# Mutating a minibinder against a PIN domain nuclease

The target is a PIN domain nuclease from Chloroflexota.

Target sequence: MLVVDTTVWVDYFNGQINPQTDYLDEAVSNEIILVGDLILSETLQGFREDRDYQLALKALSTFEQVEMVNLERARQSAQYYRELRKRGITVRKTIDCLIATFCISEEHTLLHRDSDYDGFEQYLGLSVVHIK

Starting binder: KKEEKEEKKKEFLIELRQLLFSAVRARRANKSGHSSRKEKFKNALKKFKDFIEKNFGPYFDDIVDKIIDDFDDNNNLFKLVDIDALIFIIELQ

Structure prediction before any mutation:
Amino acid sequence: MLVVDTTVWVDYFNGQINPQTDYLDEAVSNEIILVGDLILSETLQGFREDRDYQLALKALSTFEQVEMVNLERARQSAQYYRELRKRGITVRKTIDCLIATFCISEEHTLLHRDSDYDGFEQYLGLSVVHIK
Amino acid sequence: KKEEKEEKKKEFLIELRQLLFSAVRARRANKSGHSSRKEKFKNALKKFKDFIEKNFGPYFDDIVDKIIDDFDDNNNLFKLVDIDALIFIIELQ
Repeated sequence: MLVVDTTVWVDYFNGQINPQTDYLDEAVSNEIILVGDLILSETLQGFREDRDYQLALKALSTFEQVEMVNLERARQSAQYYRELRKRGITVRKTIDCLIATFCISEEHTLLHRDSDYDGFEQYLGLSVVHIK
Repeated sequence: KKEEKEEKKKEFLIELRQLLFSAVRARRANKSGHSSRKEKFKNALKKFKDFIEKNFGPYFDDIVDKIIDDFDDNNNLFKLVDIDALIFIIELQ
């Protein structure tokens, strides 16, 4: 299934035009998208007006919502972080590591615009959307 | 019949999704054309109204028209209760 990273959701809601938001615009009608708890939290916190917040929450609720974090995921995420560090790669955000770990473990594909995920794709088997 | 209900539920969720995302995007400022986003929202509302009339009859037209009026007047979907009522009724059928 498709998981969409927070920055792509934020760009999409803000009407930014880039390859990732173009892909997402098509995907919302054609693909099965999962909205993870971490992504929901990061995306929704950016809405200052209650009306925008409630509307965005309702829109995201039309997709299947999943819990990305638990104790097993936390341990696996720490292992992946350590493996990348041994290869000279330091993941800057713990949340990115947890999101990537979820996608690897559940065999989901990630739509993102963040180089923090590159090591997960190269060394740890993260499936990502590639845009021409 | 059970499969027919699930298919209509999926179609409803797709149309509702298009409506909700287009509404949020029409409300937020960006560097791209603002009028283009309002046009997309109006088109999504038309599709949603047509879907409801086709599958559930004109009984719900007043609810859809209220959503349009709320958006155009105040750029405001404060009556999201009406959308929740539609979801609830469809799930009962």

All structures and binding outcomes here are computed predictions, not measurements.

## Trial 1

Introducing L20M, V24Y, R28V and N76W lowers the binder's predicted affinity. In the starting baseline, L20 rests on target K58 and A59, V24 meets target F13, F47 and L55, and R28 and N76 hydrogen-bond to target N14 and R51. The variant has no reliable placement. Crowding by tyrosine and lost hydrogen bonds are both plausible causes.

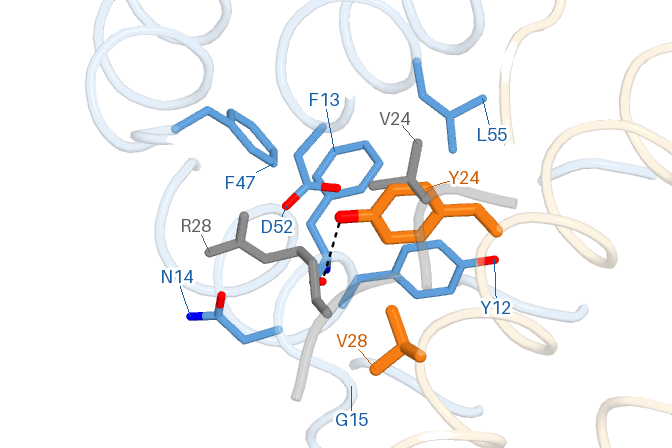
Binder V24Y and R28V near target F13, N14, F47 and L55, with old side chains gray, new ones orange and target residues blue. Throughout, dashed lines are the polar contacts of just the one model drawn; the text goes by what most predictions agree on, which may be fewer bonds.

## Trial 2

After L13I, F21E, R37L and D84N, the binder shows a large predicted loss in affinity and no dependable pose. Three of these positions contribute little contact, but F21, on helix 1, lies against target W9, Y12, F13, A59, L60 and F63. Burying a carboxylate in that hydrophobic patch is the likeliest problem.

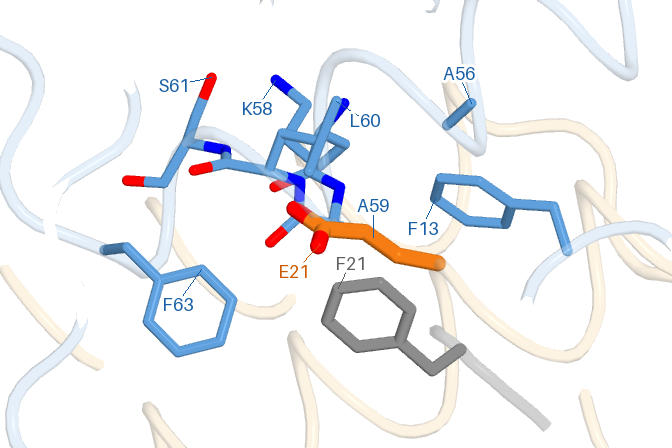
Binder F21E, overlaid on the earlier pose, near target F13, A59, L60 and F63.

## Trial 3

With R17L, L20Q, R25F and F78Y, predicted binding weakens sharply, and the model cannot place the binder convincingly. Baseline R17 hydrogen-bonds to the backbone of target V28 and T62, and R25 to that of target Y12. Leucine and phenylalanine side chains cannot supply those bonds, while L20Q makes a packing position polar. Any of these could contribute.

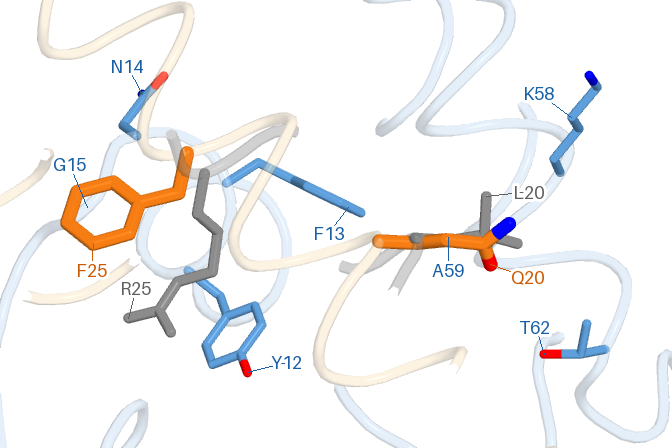
Binder R25F and L20Q near target Y12, F13, K58 and A59.

## Trial 4

Introducing F21T raises predicted affinity, and this variant becomes the baseline. Threonine keeps only target F13 and F63 from the ring's contacts, and binder R17 loses one hydrogen bond to target T62. However, binder L16, Q18 and V24 now pack against target T62, S29 and A56, respectively. The smaller, branched side chain may let helix 1 settle more evenly.

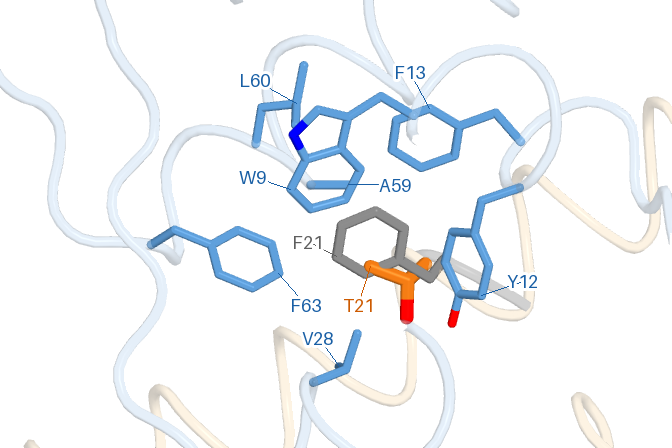
Binder F21T near target W9, Y12, F13 and F63.

## Trial 5

After S32G, predicted affinity is about level with the baseline, which stays unchanged. Neither serine nor glycine at this loop position makes lasting contact with the target. Binder I14 and R37 pick up packing against target S29 and G15, without evident benefit.

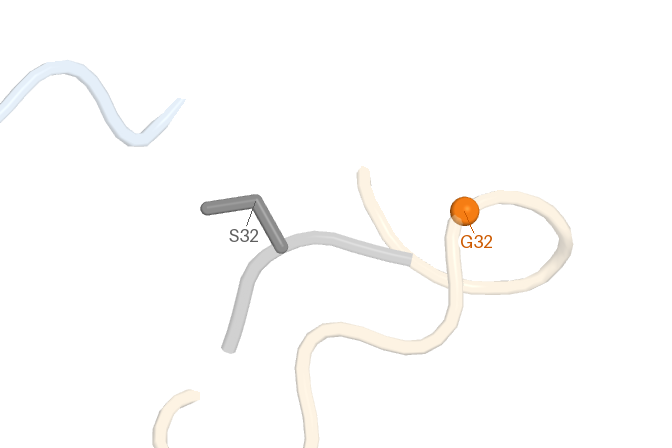
Binder S32G, with the old binder overlaid on the new pose and no target residue close enough to draw.

## Trial 6

With R25D and F78Y, predicted binding weakens greatly, leaving no credible pose. Binder F78 has no stable contact to lose, whereas R25 bonds to the target Y12 backbone and forms a salt bridge with target D25. Aspartate probably hurts by removing the hydrogen-bond donor and setting like charges together.

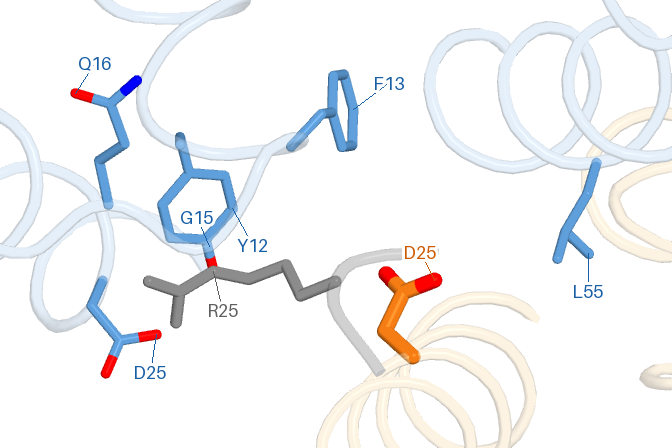
Binder R25D, overlaid on the earlier pose, near target Y12, F13 and D25.

## Trial 7

Introducing R17N and A29R lowers predicted affinity. The shorter N17 hydrogen-bonds to target A59 and T62 in place of arginine's backbone bonds to target V28 and T62. Binder position 29 merely trades grazing target N14 for grazing E49. Salt bridges from binder R28 to target D52 and binder K40 to target D25 disappear, which may explain the decline.

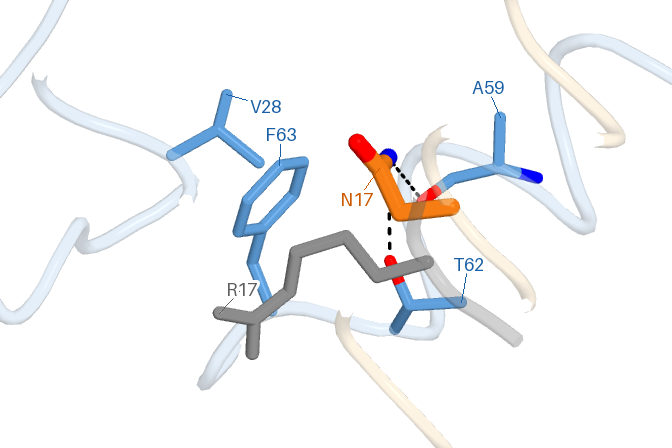
Binder R17N near target V28, A59, T62 and F63.

## Trial 8

After L20M, R25P, R28Q and R37M, the binder shows a predicted loss in affinity. Both methionines find packing, M20 on target A59 and T62, and M37 on target G15 and I17. Proline, though, gives up the bonds to target Y12 and D25 and may strain helix 1. Binder Q28 loses arginine's bonds to target N14 and D52. These polar losses probably outweigh the packing.

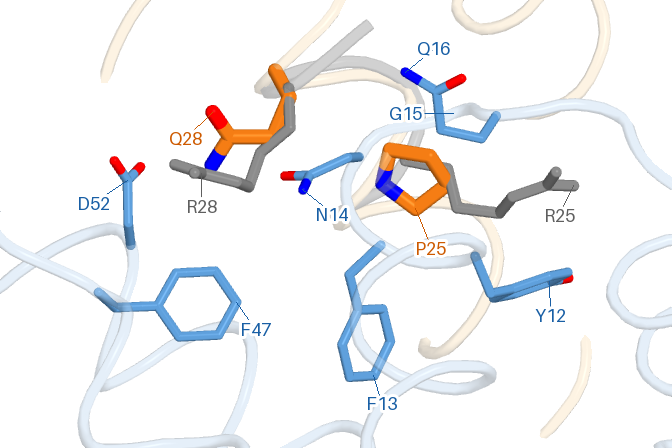
Binder R25P and R28Q near target Y12, F13, N14 and D52.

## Trial 9

With R28W and K40Y, predicted binding weakens. Tryptophan preserves arginine's packing on target F13 and F47 and its hydrogen bond to N14, but not the salt bridge to D52. Y40, on helix 2, only brushes target D25, lysine's former partner. Binder K31 gains bridges to target E49 and D52, apparently too little to compensate.

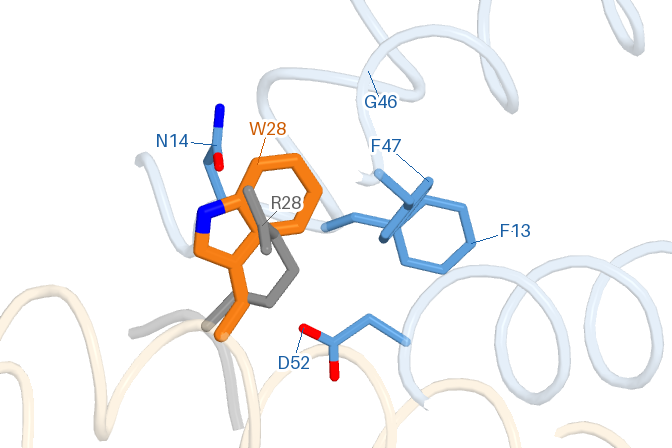
Binder R28W near target F13, N14, F47 and D52.

## Trial 10

Introducing R17S, R28Y, K40E and F78Y lowers predicted affinity. Binder S17 retains only packing on target F63, and E40 leaves target D25. Both tyrosines hydrogen-bond to target D52, but position 28 loses its salt bridge and its hold on target F13 and N14. Binder R25 also releases the target Y12 backbone. The lost polar contacts seem to dominate.

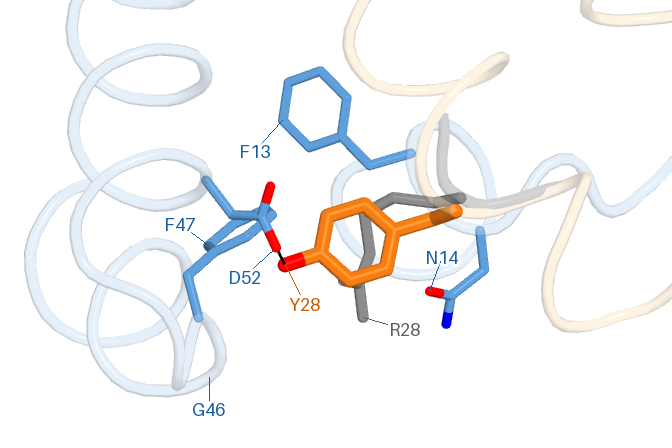
Binder R28Y near target F13, N14, F47 and D52.

## Trial 11

After I14F, R17Q, S32G and L77D, the binder shows a predicted gain in affinity, and all four enter the baseline. F14 reaches target S29, N30 and E31, where isoleucine had no persistent contact. Q17 lets go of target V28 but keeps the T62 backbone bond, which the shorter asparagine and serine missed. In a loop, D77 turns leucine's packing against target R51 into a salt bridge, while G32 still touches nothing. The first two contacts and the charge pair may all help, but none is tested alone.

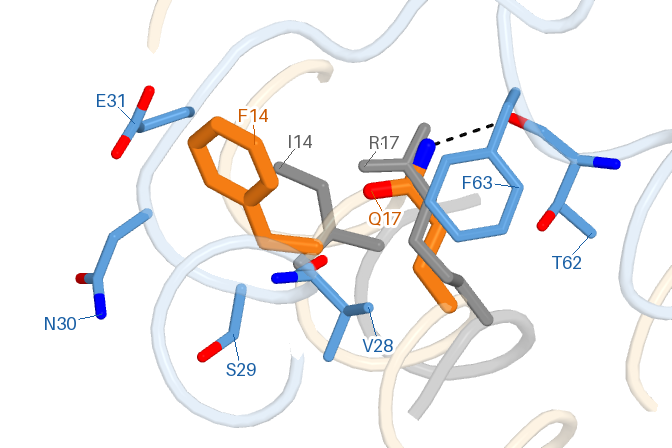
Binder R17Q and I14F near target S29, N30, E31, T62 and F63.

## Trial 12

With R25Q and K79S, predicted binding improves, and both are carried forward. Q25 keeps the hydrogen bond to the target Y12 backbone without arginine's salt bridge, suggesting that a donor matters more here than charge. S79 removes a lysine that grazed target R51, perhaps easing repulsion. Binder R28 also regains its bridge to target D52, lost in the previous trial.

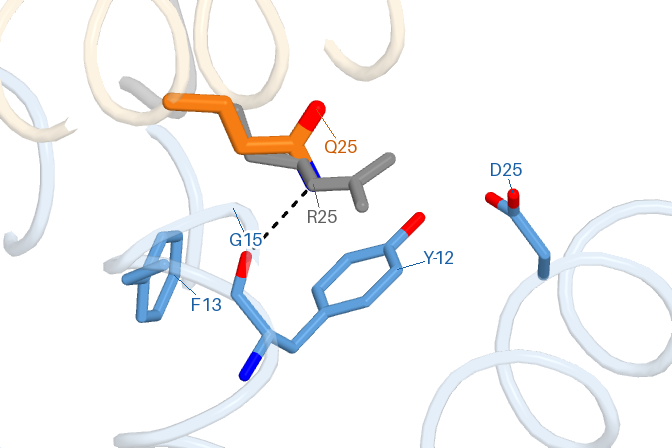
Binder R25Q near target Y12, F13, G15 and D25.

## Trial 13

Introducing L16D, T21A, A29P and D84E lowers predicted affinity steeply, and no trustworthy pose emerges. Baseline L16 packs against target T62, T21 against target Y12 and F13, and D84 pairs with target K58. Glutamate keeps that charge, so suspicion falls on the reduced packing and on a proline within helix 1.

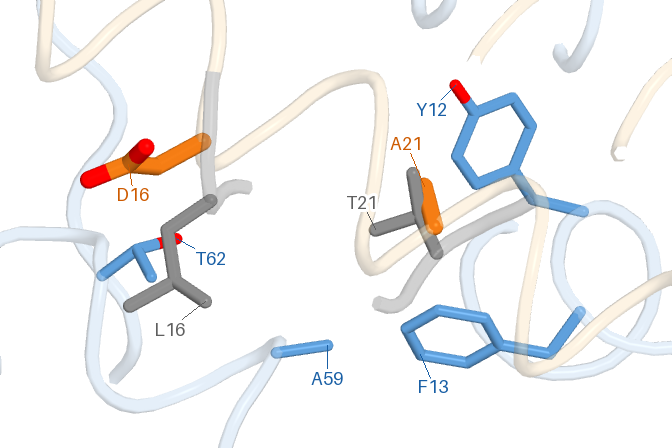
Binder T21A and L16D near target Y12, F13 and T62.

## Trial 14

After A29V and F51H, the binder shows a predicted gain in affinity, making this the baseline. A29 only skims target N14, and V29 has no regular contact. Binder position 51, on helix 2, makes none before or after. Elsewhere, binder T21 and A23 gain packing on target F63 and L55 while other contacts fade. The contacts do not clearly explain the gain.

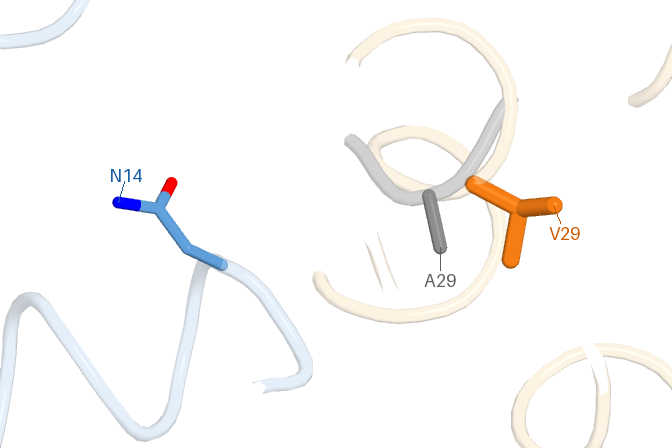
Binder A29V near target N14.

## Trial 15

With F14M, T21A, Q25L and R27H, predicted binding weakens drastically, and the binder's placement becomes uncertain. The mutations replace the ring on target S29, shrink the side chain against target Y12, F13 and F63, and remove the donor to the Y12 backbone. Histidine is also unlikely to sustain R27's salt bridges with target E49 and D52. Their separate effects are unresolved.

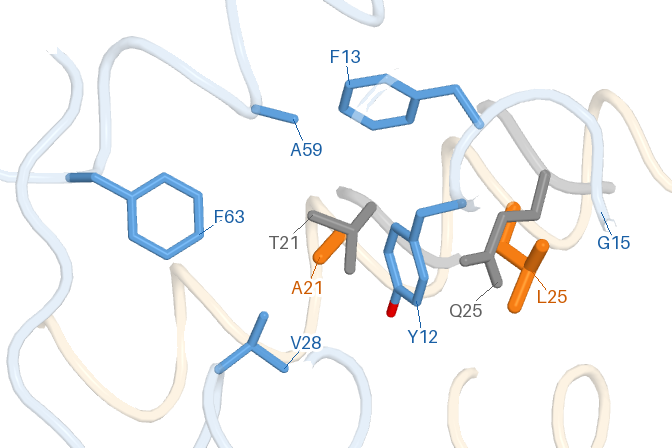
Binder T21A and Q25L near target Y12, F13 and F63.

## Trial 16

Introducing F78L lowers predicted affinity, so the baseline stands. By now, loop residue F78 packs against target L55 and hydrogen-bonds through its backbone to target R51. Leucine keeps neither contact, and binder R27 loses its bridge to target E49. The larger ring may hold this loop against the target.

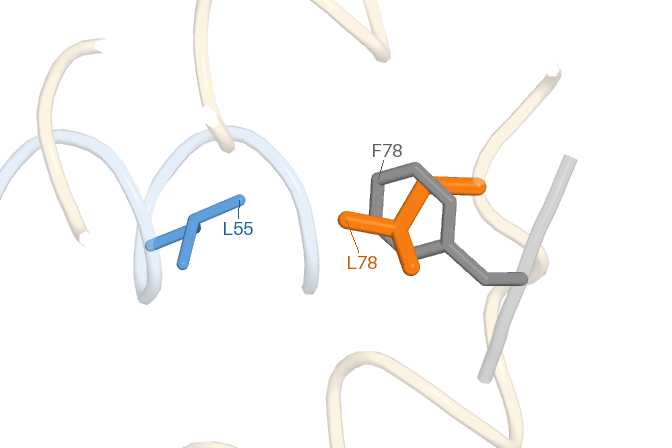
Binder F78L near target L55, with the old binder overlaid on the new pose.

## The resulting design

The best design comes from trial 14 and carries I14F, R17Q, F21T, R25Q, A29V, S32G, F51H, L77D and K79S. It is predicted to bind far better than the start, with a confidently modelled interface.

Final binder: KKEEKEEKKKEFLFELQQLLTSAVQARRVNKGGHSSRKEKFKNALKKFKDHIEKNFGPYFDDIVDKIIDDFDDNNNDFSLVDIDALIFIIELQ

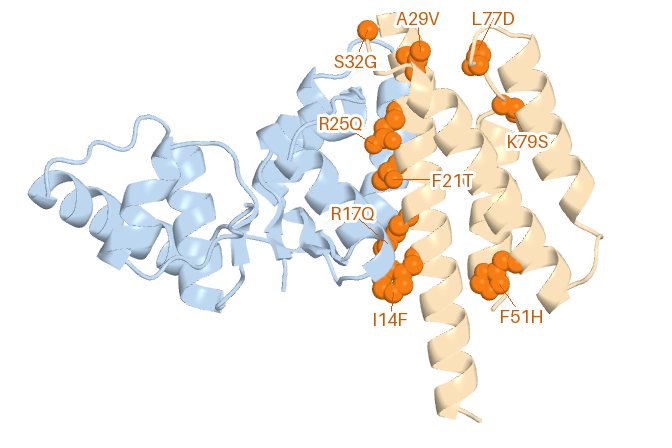
The final complex, with the target pale blue, the binder pale orange and side chains that differ from the start as orange spheres.

## What this target wants

The predictions favor an interface carried by helix 1, with modest side chains at its center. Binder L20, T21 and V24 cover the largely hydrophobic surface around target F13, F47, L55, A59 and F63. At position 21, threonine outperforms phenylalanine, while alanine and glutamate appear only in much poorer combinations. On either side, the favored designs have long hydrogen-bond donors at binder 17 and 25, where glutamine reaches the backbone of target T62 and Y12.

Around the edge, the predictions favor complementary charges: binder R27, R28 and K31 toward target E49 and D52, binder K40 toward target D25, and binder D77 and D84 toward target R51 and K58. Binder F78 is preferred over leucine beside target L55.

The predictions argue against acids at binder 16, 21 and 25, proline in helix 1, nonpolar replacements for the two donors, and giving up R28. These cautions come from combined mutations, so they are less certain than the preferences at 21 and 78 shown by single changes.